Researcher: The target is a DUF6973 domain-containing protein from Sinorhizobium, possibly a single domain of it: MSEYLRNQIVQKMLGEPKQSPARMPPARQAADTQPSSGSGPLGAAEVDAANALGAAYYQYPGYFKKGQGGLAGYQREKLAAEFGWSPAGMGKYEAALRAGPLNGLAAWGDSRTASAVAPELNVPECAPGNGYARANKRPHNDCRDAFRHAYWSALMAQRDEEDAAMLGDAYERSSKGPYAEVYMDLYNNRVGRRIGSANKDASGEQIFDLVADELEKRRLITSPFQALKR

The starting binder is a nanobody, numbered sequentially along its chain: QVQLQESGGGLVQPGGSLRLSCAASGSVSSILYMGWYRQPPGKQREWVATIRSNDKAHYADSVKGRFAISRDNAKNTVYLQMNDLKPEDTAVYYCNALTMRGGSWGQGTQVTVSS

The predicted pose of the binder on its target:
């Protein structure tokens, strides 16, 4: 699944002029857009976001080398002005670009796969009405969300564990959630990275089973209450 | 991208048995698990059972011990054997498959348990 989405994104990027396009317009709506969940082809907003990442990487290759510190303020301002990226989203875009244009896009494909799978997941710990969402009277940070984080992180870590950690951390640092919710997500991301890095040749279906087994063995944090007891 | 076809529904007396079948076609290699849901008259759709590609199966408490889910890998078909049927088992039964691209649903098959 994620390979299909990665290939679709890569083909779209390769089919457009890369060397001397006409001046690329600022990415509309794509500025703060993340790939949406779903089973269909990429929409226009996702394509615009992918093209903006490619353009930023091509136009500013020195900004995103691994092992360098974060972007300086003037670099972030330049990217925000050029691509219409908000300050709140900048960390996510920077992380994707430091992974490299292909790996960053692949991580978005992995996010799309995880977001397509998790809401429809129905295993005993995630069955409707089994108590996870009802613990706080709202569907927040529940069993399916725990699975989504672990599965996304596992798929990314099959390619590169350091990139998976960097991307997962960037997504969580952009959150304004309480400590318990952030801890839950970071914990489950780490479980996922361990699975993915240990199983680099496994299929996405095999990774699904491994992460589902961790959920069934109660090795994921499935509510912020569990995070508070750590 | 996965198409599902249910069969095997019908009318049965309390205490009777039925076997539902769900044949999957299309991109079947991407299936993560298959399962059954049901929608009783005037109620919301509720989960019944799932079976993963590694044959791990799970059941709702209301059917555990009476229903058995199984699959035939060669035919990409999942079965729901329903025993000791009760009037409250009356519902439209839907086959479901979860793929890496999201879920797919069958059209449903009616099961009616009535004397």
């Amino acid at each position: 699944m994620s390979e299909y989405l990665r290939n679709q994104i890569v083909q779209k990027m390769l089919g457009e002029p890369k060397q001397s396009p006409a001046r690329m317009p600022p990415a509309r709506q794509a500025a703060d857009t993340q790939p949406s969940s779903g089973s269909g082809p990429l929409g226009a907003a996702e394509v615009d976001a992918a093209n903006a990442l490619g353009a930023a990487y091509y136009q500013y290759p020195g900004y995103f080398k691994k092992g360098q510190g974060g972007l300086a303020g003037y670099q972030r301002e330049k990217l925000a002005a050029e691509f219409g990226w908000s300050p709140a989203g900048m960390g996510k875009y920077e992380a994707a670009l430091r992974a490299g244009p292909l790996n960053g896009l692949a991580a978005w494909g992995d996010s799309r796969t995880a977001s397509a799978v998790a809401p429809e997941l129905n295993v005993p710990e995630c069955a409707p009405g089994n108590g996870y969402a009802r613990a706080n009277k709202r569907p927040h940070n529940d069993c399916r969300d725990a699975f989504r984080h672990a599965y996304w992180s596992a798929l990314m870590a099959q390619r590169d564990e350091e990139d998976a950690a960097m991307l997962g951390d960037a997504y969580e640092r952009s959150s304004k959630g309480p400590y318990a919710e952030v801890y839950m997500d970071l914990y489950n991301n780490r479980v996922g990275r361990r699975i993915g890095s240990a199983n680099k040749d496994a299929s996405g279906e095999q990774i699904f089973d491994l992460v589902a087994d961790e959920l069934e063995k109660r090795r994921l944090i499935t509510s912020p209450f569990q995070a508070l007891k750590r | 991208q996965v198409q599902l076809q249910e069969s095997g529904g019908g009318l049965v007396q309390p205490g009777g048995s039925l076997r539902l079948s769900c044949a999957a076609s299309g991109s079947v290699s991407s299936i993560l698990y298959m399962g059954w849901y049901r929608q009783p008259p005037g109620k919301q759709r509720e989960w019944v059972a799932t079976i993963r590609s590694n044959d791990k199966a799970h059941y709702a408490d209301s059917v555990k011990g009476r229903f058995a889910i199984s699959r035939d890998n060669a035919k990409n078909t999942v079965y729901l054997q329903m025993n000791d049927l009760k009037p409250e088992d009356t519902a439209v039964y839907y086959c479901n498959a979860l793929t890496m691209r999201g879920g797919s649903w069958g059209q449903g098959t009616q099961v009616t348990v009535s004397s």

Modeller: All the structures and binding outcomes here are computed predictions, not measurements.

Researcher: What does Leu98Phe, in the binder's CDR3, do to the starting design?

Modeller: Predicted affinity falls sharply. Leu98 rests against Val117 and Glu120 on a target helix, whereas the phenylalanine candidate has no reliable docked arrangement. Both side chains are hydrophobic, so the difficulty may be fitting a larger, rigid ring. The starting design remains the baseline.

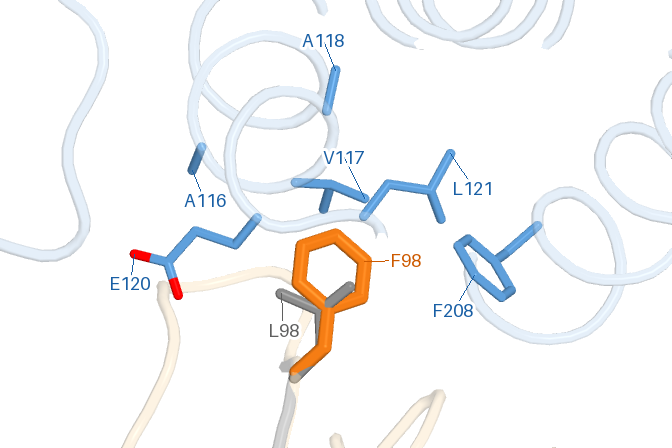
Leu98Phe overlaid on the baseline pose, with the old side chain gray, the new one orange and target residues, including Val117, Glu120 and Phe208, blue. In every panel, a dashed line is a polar contact in that particular model; the text follows the consensus of the predictions, so the two can differ.

Researcher: And Ile31Val, in CDR1?

Modeller: Predicted affinity is essentially unchanged. Isoleucine only grazes the target's Glu205, as does the smaller valine. Elsewhere, binder Arg45 and Trp105 pick up contact with target Tyr132, without evident benefit. The baseline keeps Ile31.

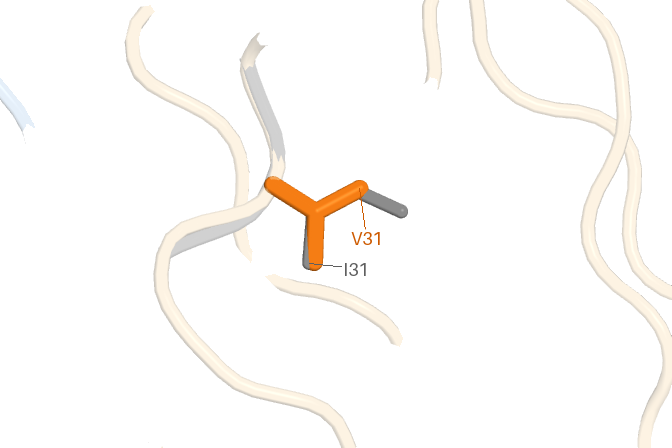
Ile31Val in the candidate's pose, with no target residue near enough to draw.

Researcher: How does Arg52Asn, in CDR2, fare?

Modeller: The calculation strongly disfavors it. Arg52 forms salt bridges with Asp209, Asp213 and Glu216, an acidic stretch along one face of a target helix. With asparagine, which is short and neutral, the binder cannot be placed with confidence. Losing both charge and reach probably removes an anchor, and Arg52 stays.

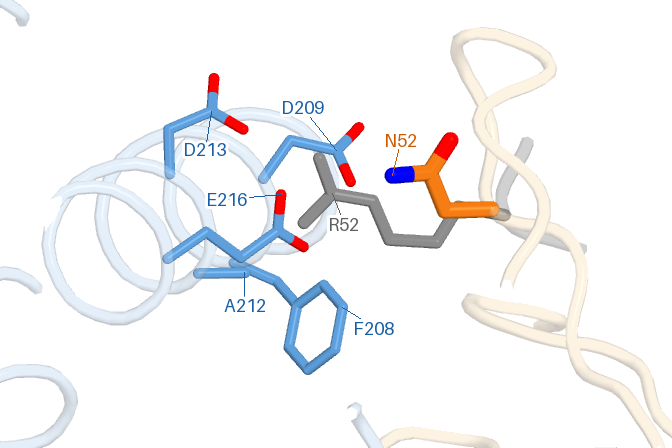
Arg52Asn overlaid on the baseline pose beside target Asp209, Asp213 and Glu216.

Researcher: What about Leu98Trp together with Arg101Met, both in CDR3?

Modeller: Predicted affinity falls steeply, and the pair is not kept. In the baseline, Leu98 lies against target Val117 and Glu120, and Arg101 touches Ser39 in a target loop. The candidate yields no dependable complex. Tryptophan is bulkier still than phenylalanine, so crowding is plausible, but the effect of removing the charge at 101 cannot be separated out.

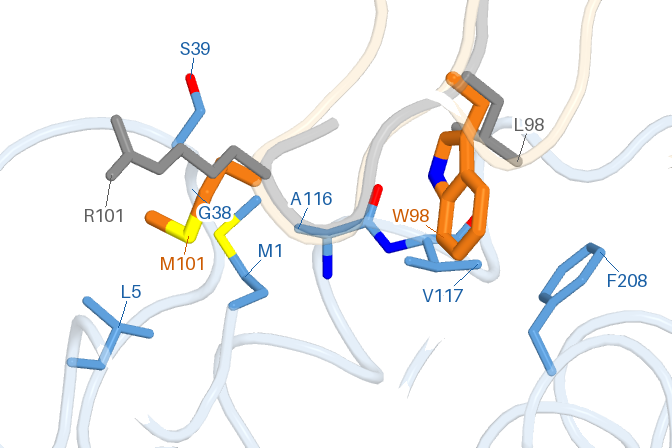
Leu98Trp and Arg101Met overlaid on the baseline pose, with target residues including Ser39, Val117 and Phe208.

Researcher: What happens with Arg52Lys and Arg101Gln?

Modeller: This pair is heavily disfavored by the calculation, so both arginines remain. No convincing pose emerges to show what becomes of the salt bridges from 52 or the contact between 101 and target Ser39. Lysine keeps the positive charge but lacks arginine's broad guanidinium group, which can engage several carboxylates at once. That may matter, though Arg101Gln could also contribute.

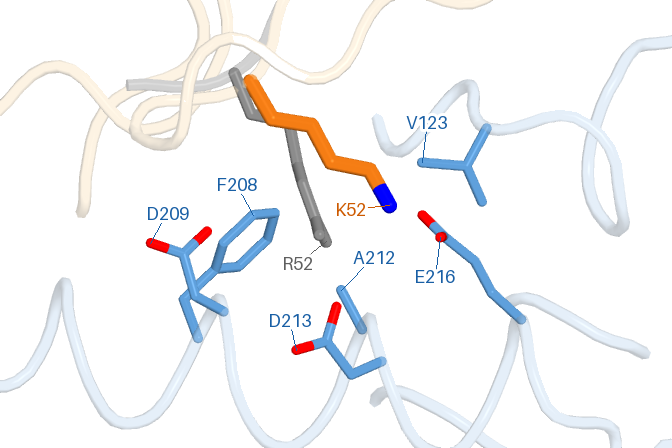
Arg52Lys overlaid on the baseline pose near target Asp209, Asp213 and Glu216.

Researcher: What does Ile31Leu do in CDR1?

Modeller: Predicted affinity rises, and this candidate becomes the baseline. Leucine, like isoleucine and valine, merely brushes the target's Glu205, so the contacts do not explain the gain. Its different branching might influence the shape of the loop, but that is conjecture.

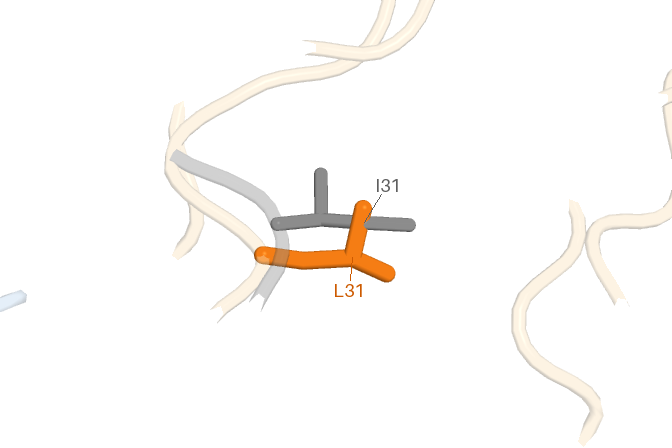
Ile31Leu in close-up, with no target residue within drawing distance.

Researcher: With Leu31 in place, how does Asn54Asp in CDR2 compare?

Modeller: The calculation disfavors it, and Asn54 is retained. Asparagine sits against the target's Asp209. Aspartate keeps that contact but brings one negative charge close to another. Meanwhile, binder Arg52 settles against Asp209 and loses its salt bridge to Glu216. The added charge may be disturbing how the arginine meets the acidic helix.

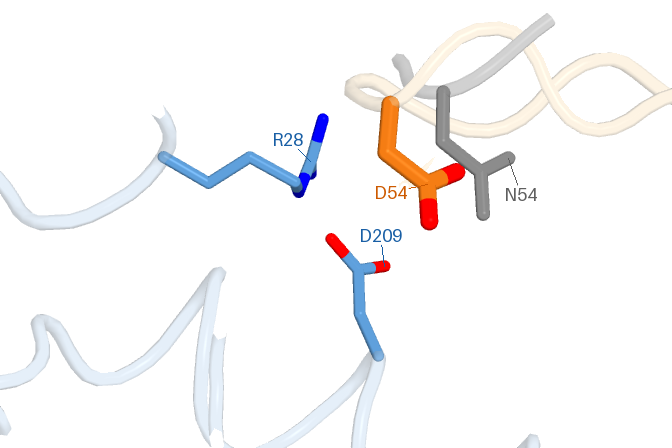
Asn54Asp with target Arg28 and Asp209.

Researcher: And Leu98Asn, in CDR3?

Modeller: Predicted affinity falls a long way, so Leu98 stays. In this baseline the leucine nestles against target Val117, Glu120 and Phe208, while the asparagine candidate has no trustworthy pose. Asparagine is roughly leucine-shaped but polar, a poor partner for valine and phenylalanine. Taken with the aromatic substitutions, this suggests that both size and hydrophobicity matter here.

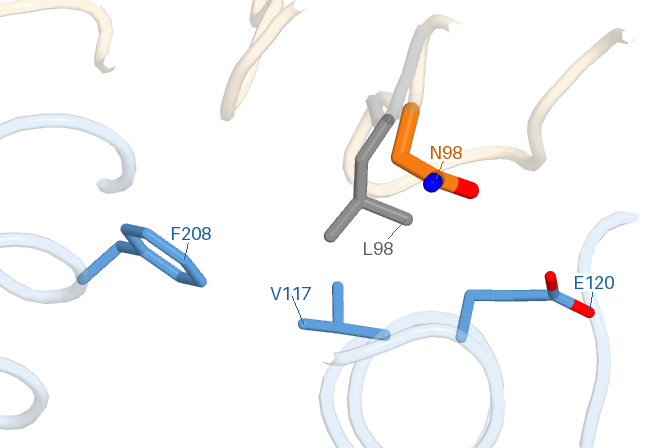
Leu98Asn overlaid on the baseline pose among target Val117, Glu120 and Phe208.

Researcher: What comes of combining Arg52Met in CDR2 with Met100Ala in CDR3?

Modeller: The combination is strongly disfavored by the calculation and is dropped. The binder docks differently altogether. Position 52 gives up its salt bridges to the acidic helix and lies against the target's Asn51 and Gly54. Position 100 leaves target Thr113 and Gly204, touching Leu42 and making a backbone-to-backbone hydrogen bond with Gly109. Methionine cannot supply arginine's charge, which could account for the move, although the shortened side chain at 100 may share responsibility.

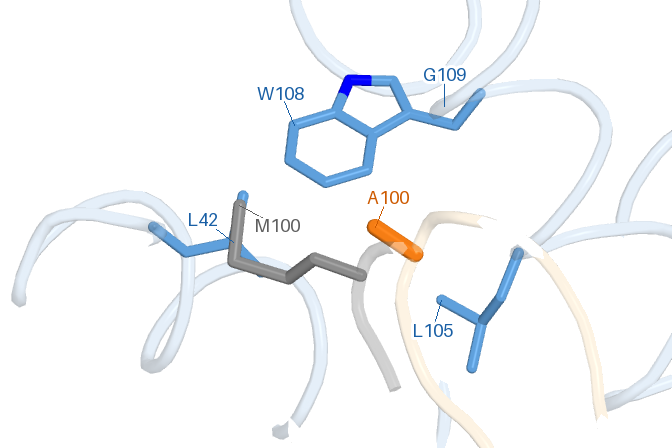
Met100Ala in the candidate's pose, with target Leu42, Leu105, Trp108 and Gly109.

Researcher: How about Tyr33Gln, in CDR1?

Modeller: The calculation favors it, making this the new baseline. Tyr33 hydrogen-bonds to the target backbone at Glu120 and Asn122 and leans on Phe208. Glutamine retains only the Glu120 bond, but binder Trp47 now meets target Pro128, and binder Ser53 hydrogen-bonds to Asp209. A slimmer, flexible side chain that can still bond to backbone may let its neighbors settle more closely.

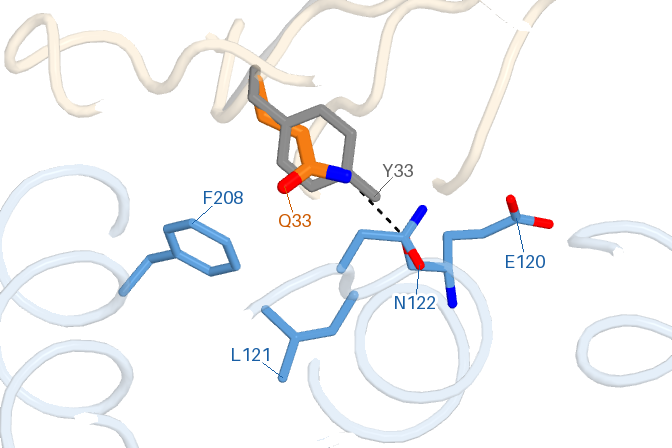
Tyr33Gln with target Glu120, Leu121, Asn122 and Phe208.

Researcher: What does Asn54Asp do now that the binder carries Gln33?

Modeller: There is no appreciable change in predicted affinity, and the baseline keeps Asn54. Aspartate touches target Asp209, as asparagine does, and its charge lies near both Asp209 and Asp213. Binder Gln33 switches its backbone hydrogen bond from Glu120 to Asn122 and gains contact with Phe208. This time Arg52 keeps its bridge to Glu216, which may explain the difference. The proximity of like charges alone does not account for both results.

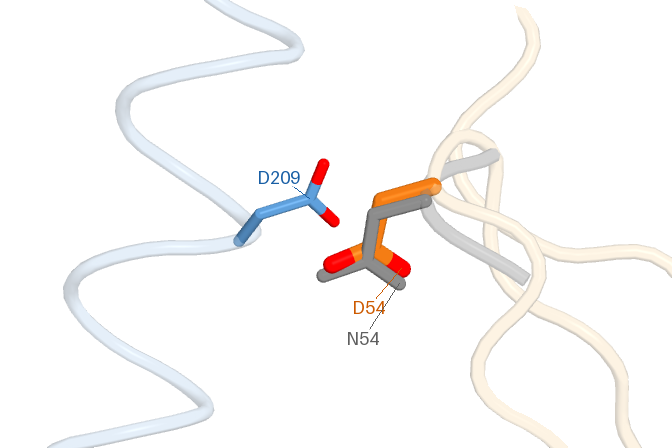
Asn54Asp beside target Asp209.

Researcher: What is the effect of Arg52Ile with Arg101Ser?

Modeller: Predicted affinity falls markedly, and neither substitution is carried forward. Baseline Arg52 lies against target Phe208 as well as bridging to Asp209, Asp213 and Glu216, whereas Arg101 only skims Ser39 and Ala116. The candidate finds no credible binding position. Isoleucine offers nothing to carboxylates, so 52 is the likelier cause, though the pair does not isolate it.

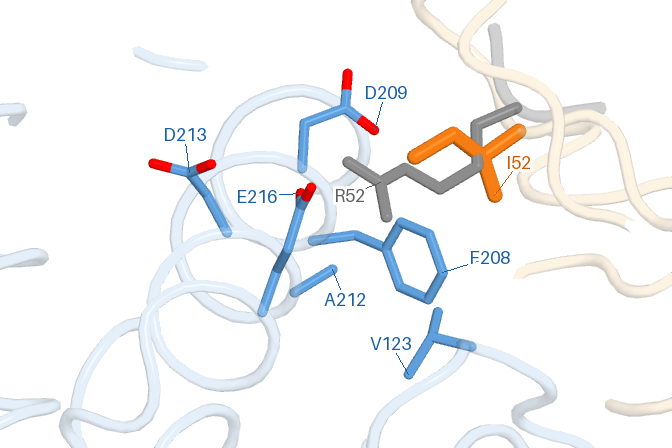
Arg52Ile overlaid on the baseline pose near target Phe208, Asp209, Asp213 and Glu216.

Researcher: And Met100Arg, in CDR3?

Modeller: Predicted affinity holds about level, so Met100 stays. Methionine touches the target's Thr113 and Gly204, and arginine keeps only the Thr113 contact. Its long aliphatic stem may stand in for methionine, but its charge gains no salt bridge, even with target Glu205 nearby.

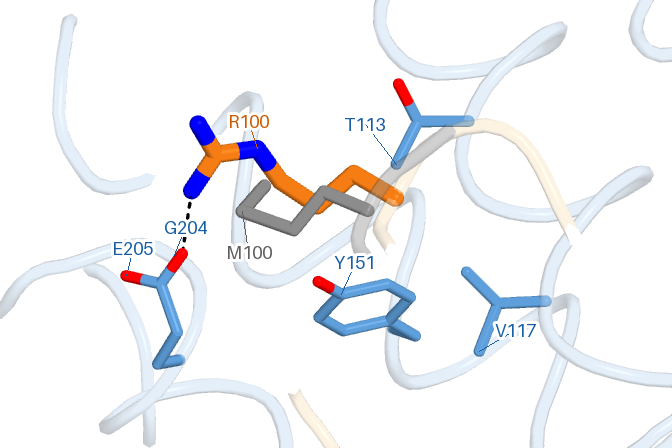
Met100Arg with target Thr113, Val117, Tyr151, Gly204 and Glu205.

Researcher: How do Leu32Met in CDR1 and Ser53Gln in CDR2 fare together?

Modeller: Predicted affinity rises, and both enter the baseline. Met32 covers the same target residues as leucine: Val117, Glu205 and Phe208. Gln53 preserves serine's hydrogen bond to Asp209, rests against that residue, and also bonds to the backbone of Glu205. Elsewhere, binder Gln33 regains the Asn122 backbone bond and Met100 contacts Glu205, while Asn54 loses touch with Asp209. Glutamine's longer reach is a plausible advantage, as is methionine's flexibility, but neither can be credited alone.

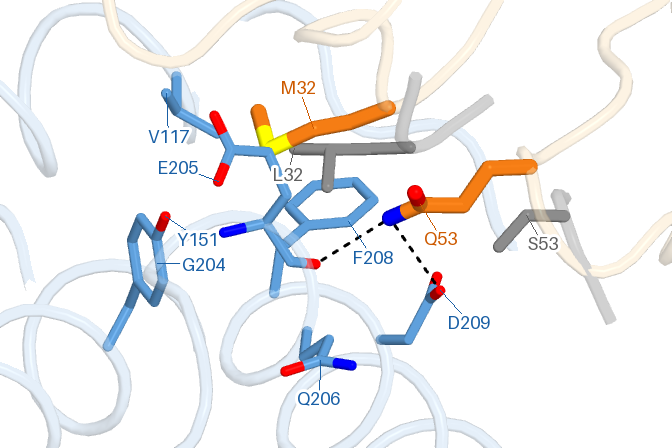
Leu32Met and Ser53Gln with target residues including Val117, Glu205, Phe208 and Asp209.

Researcher: Which design is best overall?

Modeller: That candidate, which carries Ile31Leu, Leu32Met, Tyr33Gln and Ser53Gln. Its predicted affinity is far above the starting design's, although the modelled interface is only moderately confident. Its sequence is: QVQLQESGGGLVQPGGSLRLSCAASGSVSSLMQMGWYRQPPGKQREWVATIRQNDKAHYADSVKGRFAISRDNAKNTVYLQMNDLKPEDTAVYYCNALTMRGGSWGQGTQVTVSS

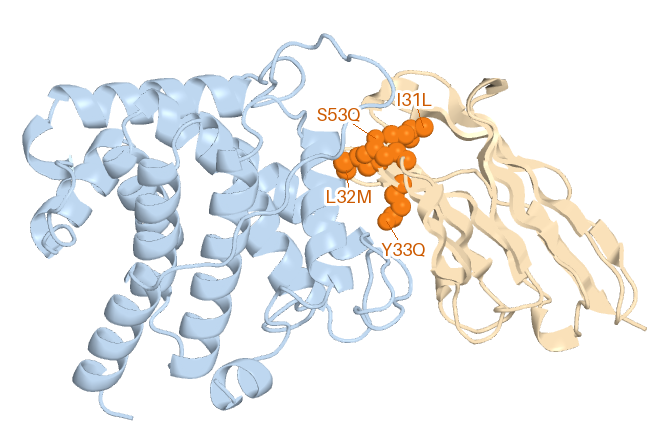
The whole final complex, with the target pale blue, the binder pale orange and side chains that differ from the start shown as orange spheres.

Researcher: So what does this target want from a binder?

Modeller: The predictions favor positive charge facing the target's Asp209, Asp213 and Glu216, supplied by binder Arg52 with support from Lys56. They also favor medium-sized nonpolar side chains against target Val117 and Phe208, namely Leu98 and Met32. Beside these, Met100 covers target Thr113, Leu155, Gly204 and Glu205, though arginine is tolerated at 100.

Around that core, the preferred design uses glutamines at 33 and 53, which hydrogen-bond to target backbone and, from 53, to Asp209. Leucine is favored at 31 for reasons the contacts leave open. The binder's framework contributes too, with Tyr37, Gln44 and Trp47 meeting the target loop that holds Asn122, Pro128 and Asn130, although those positions are untested.

The predictions argue against replacing Arg52, and against an aromatic ring or a polar amide at 98. Aspartate at 54 is neutral at best. Arg101 changes only alongside substitutions at 52 or 98, so its own importance remains unknown.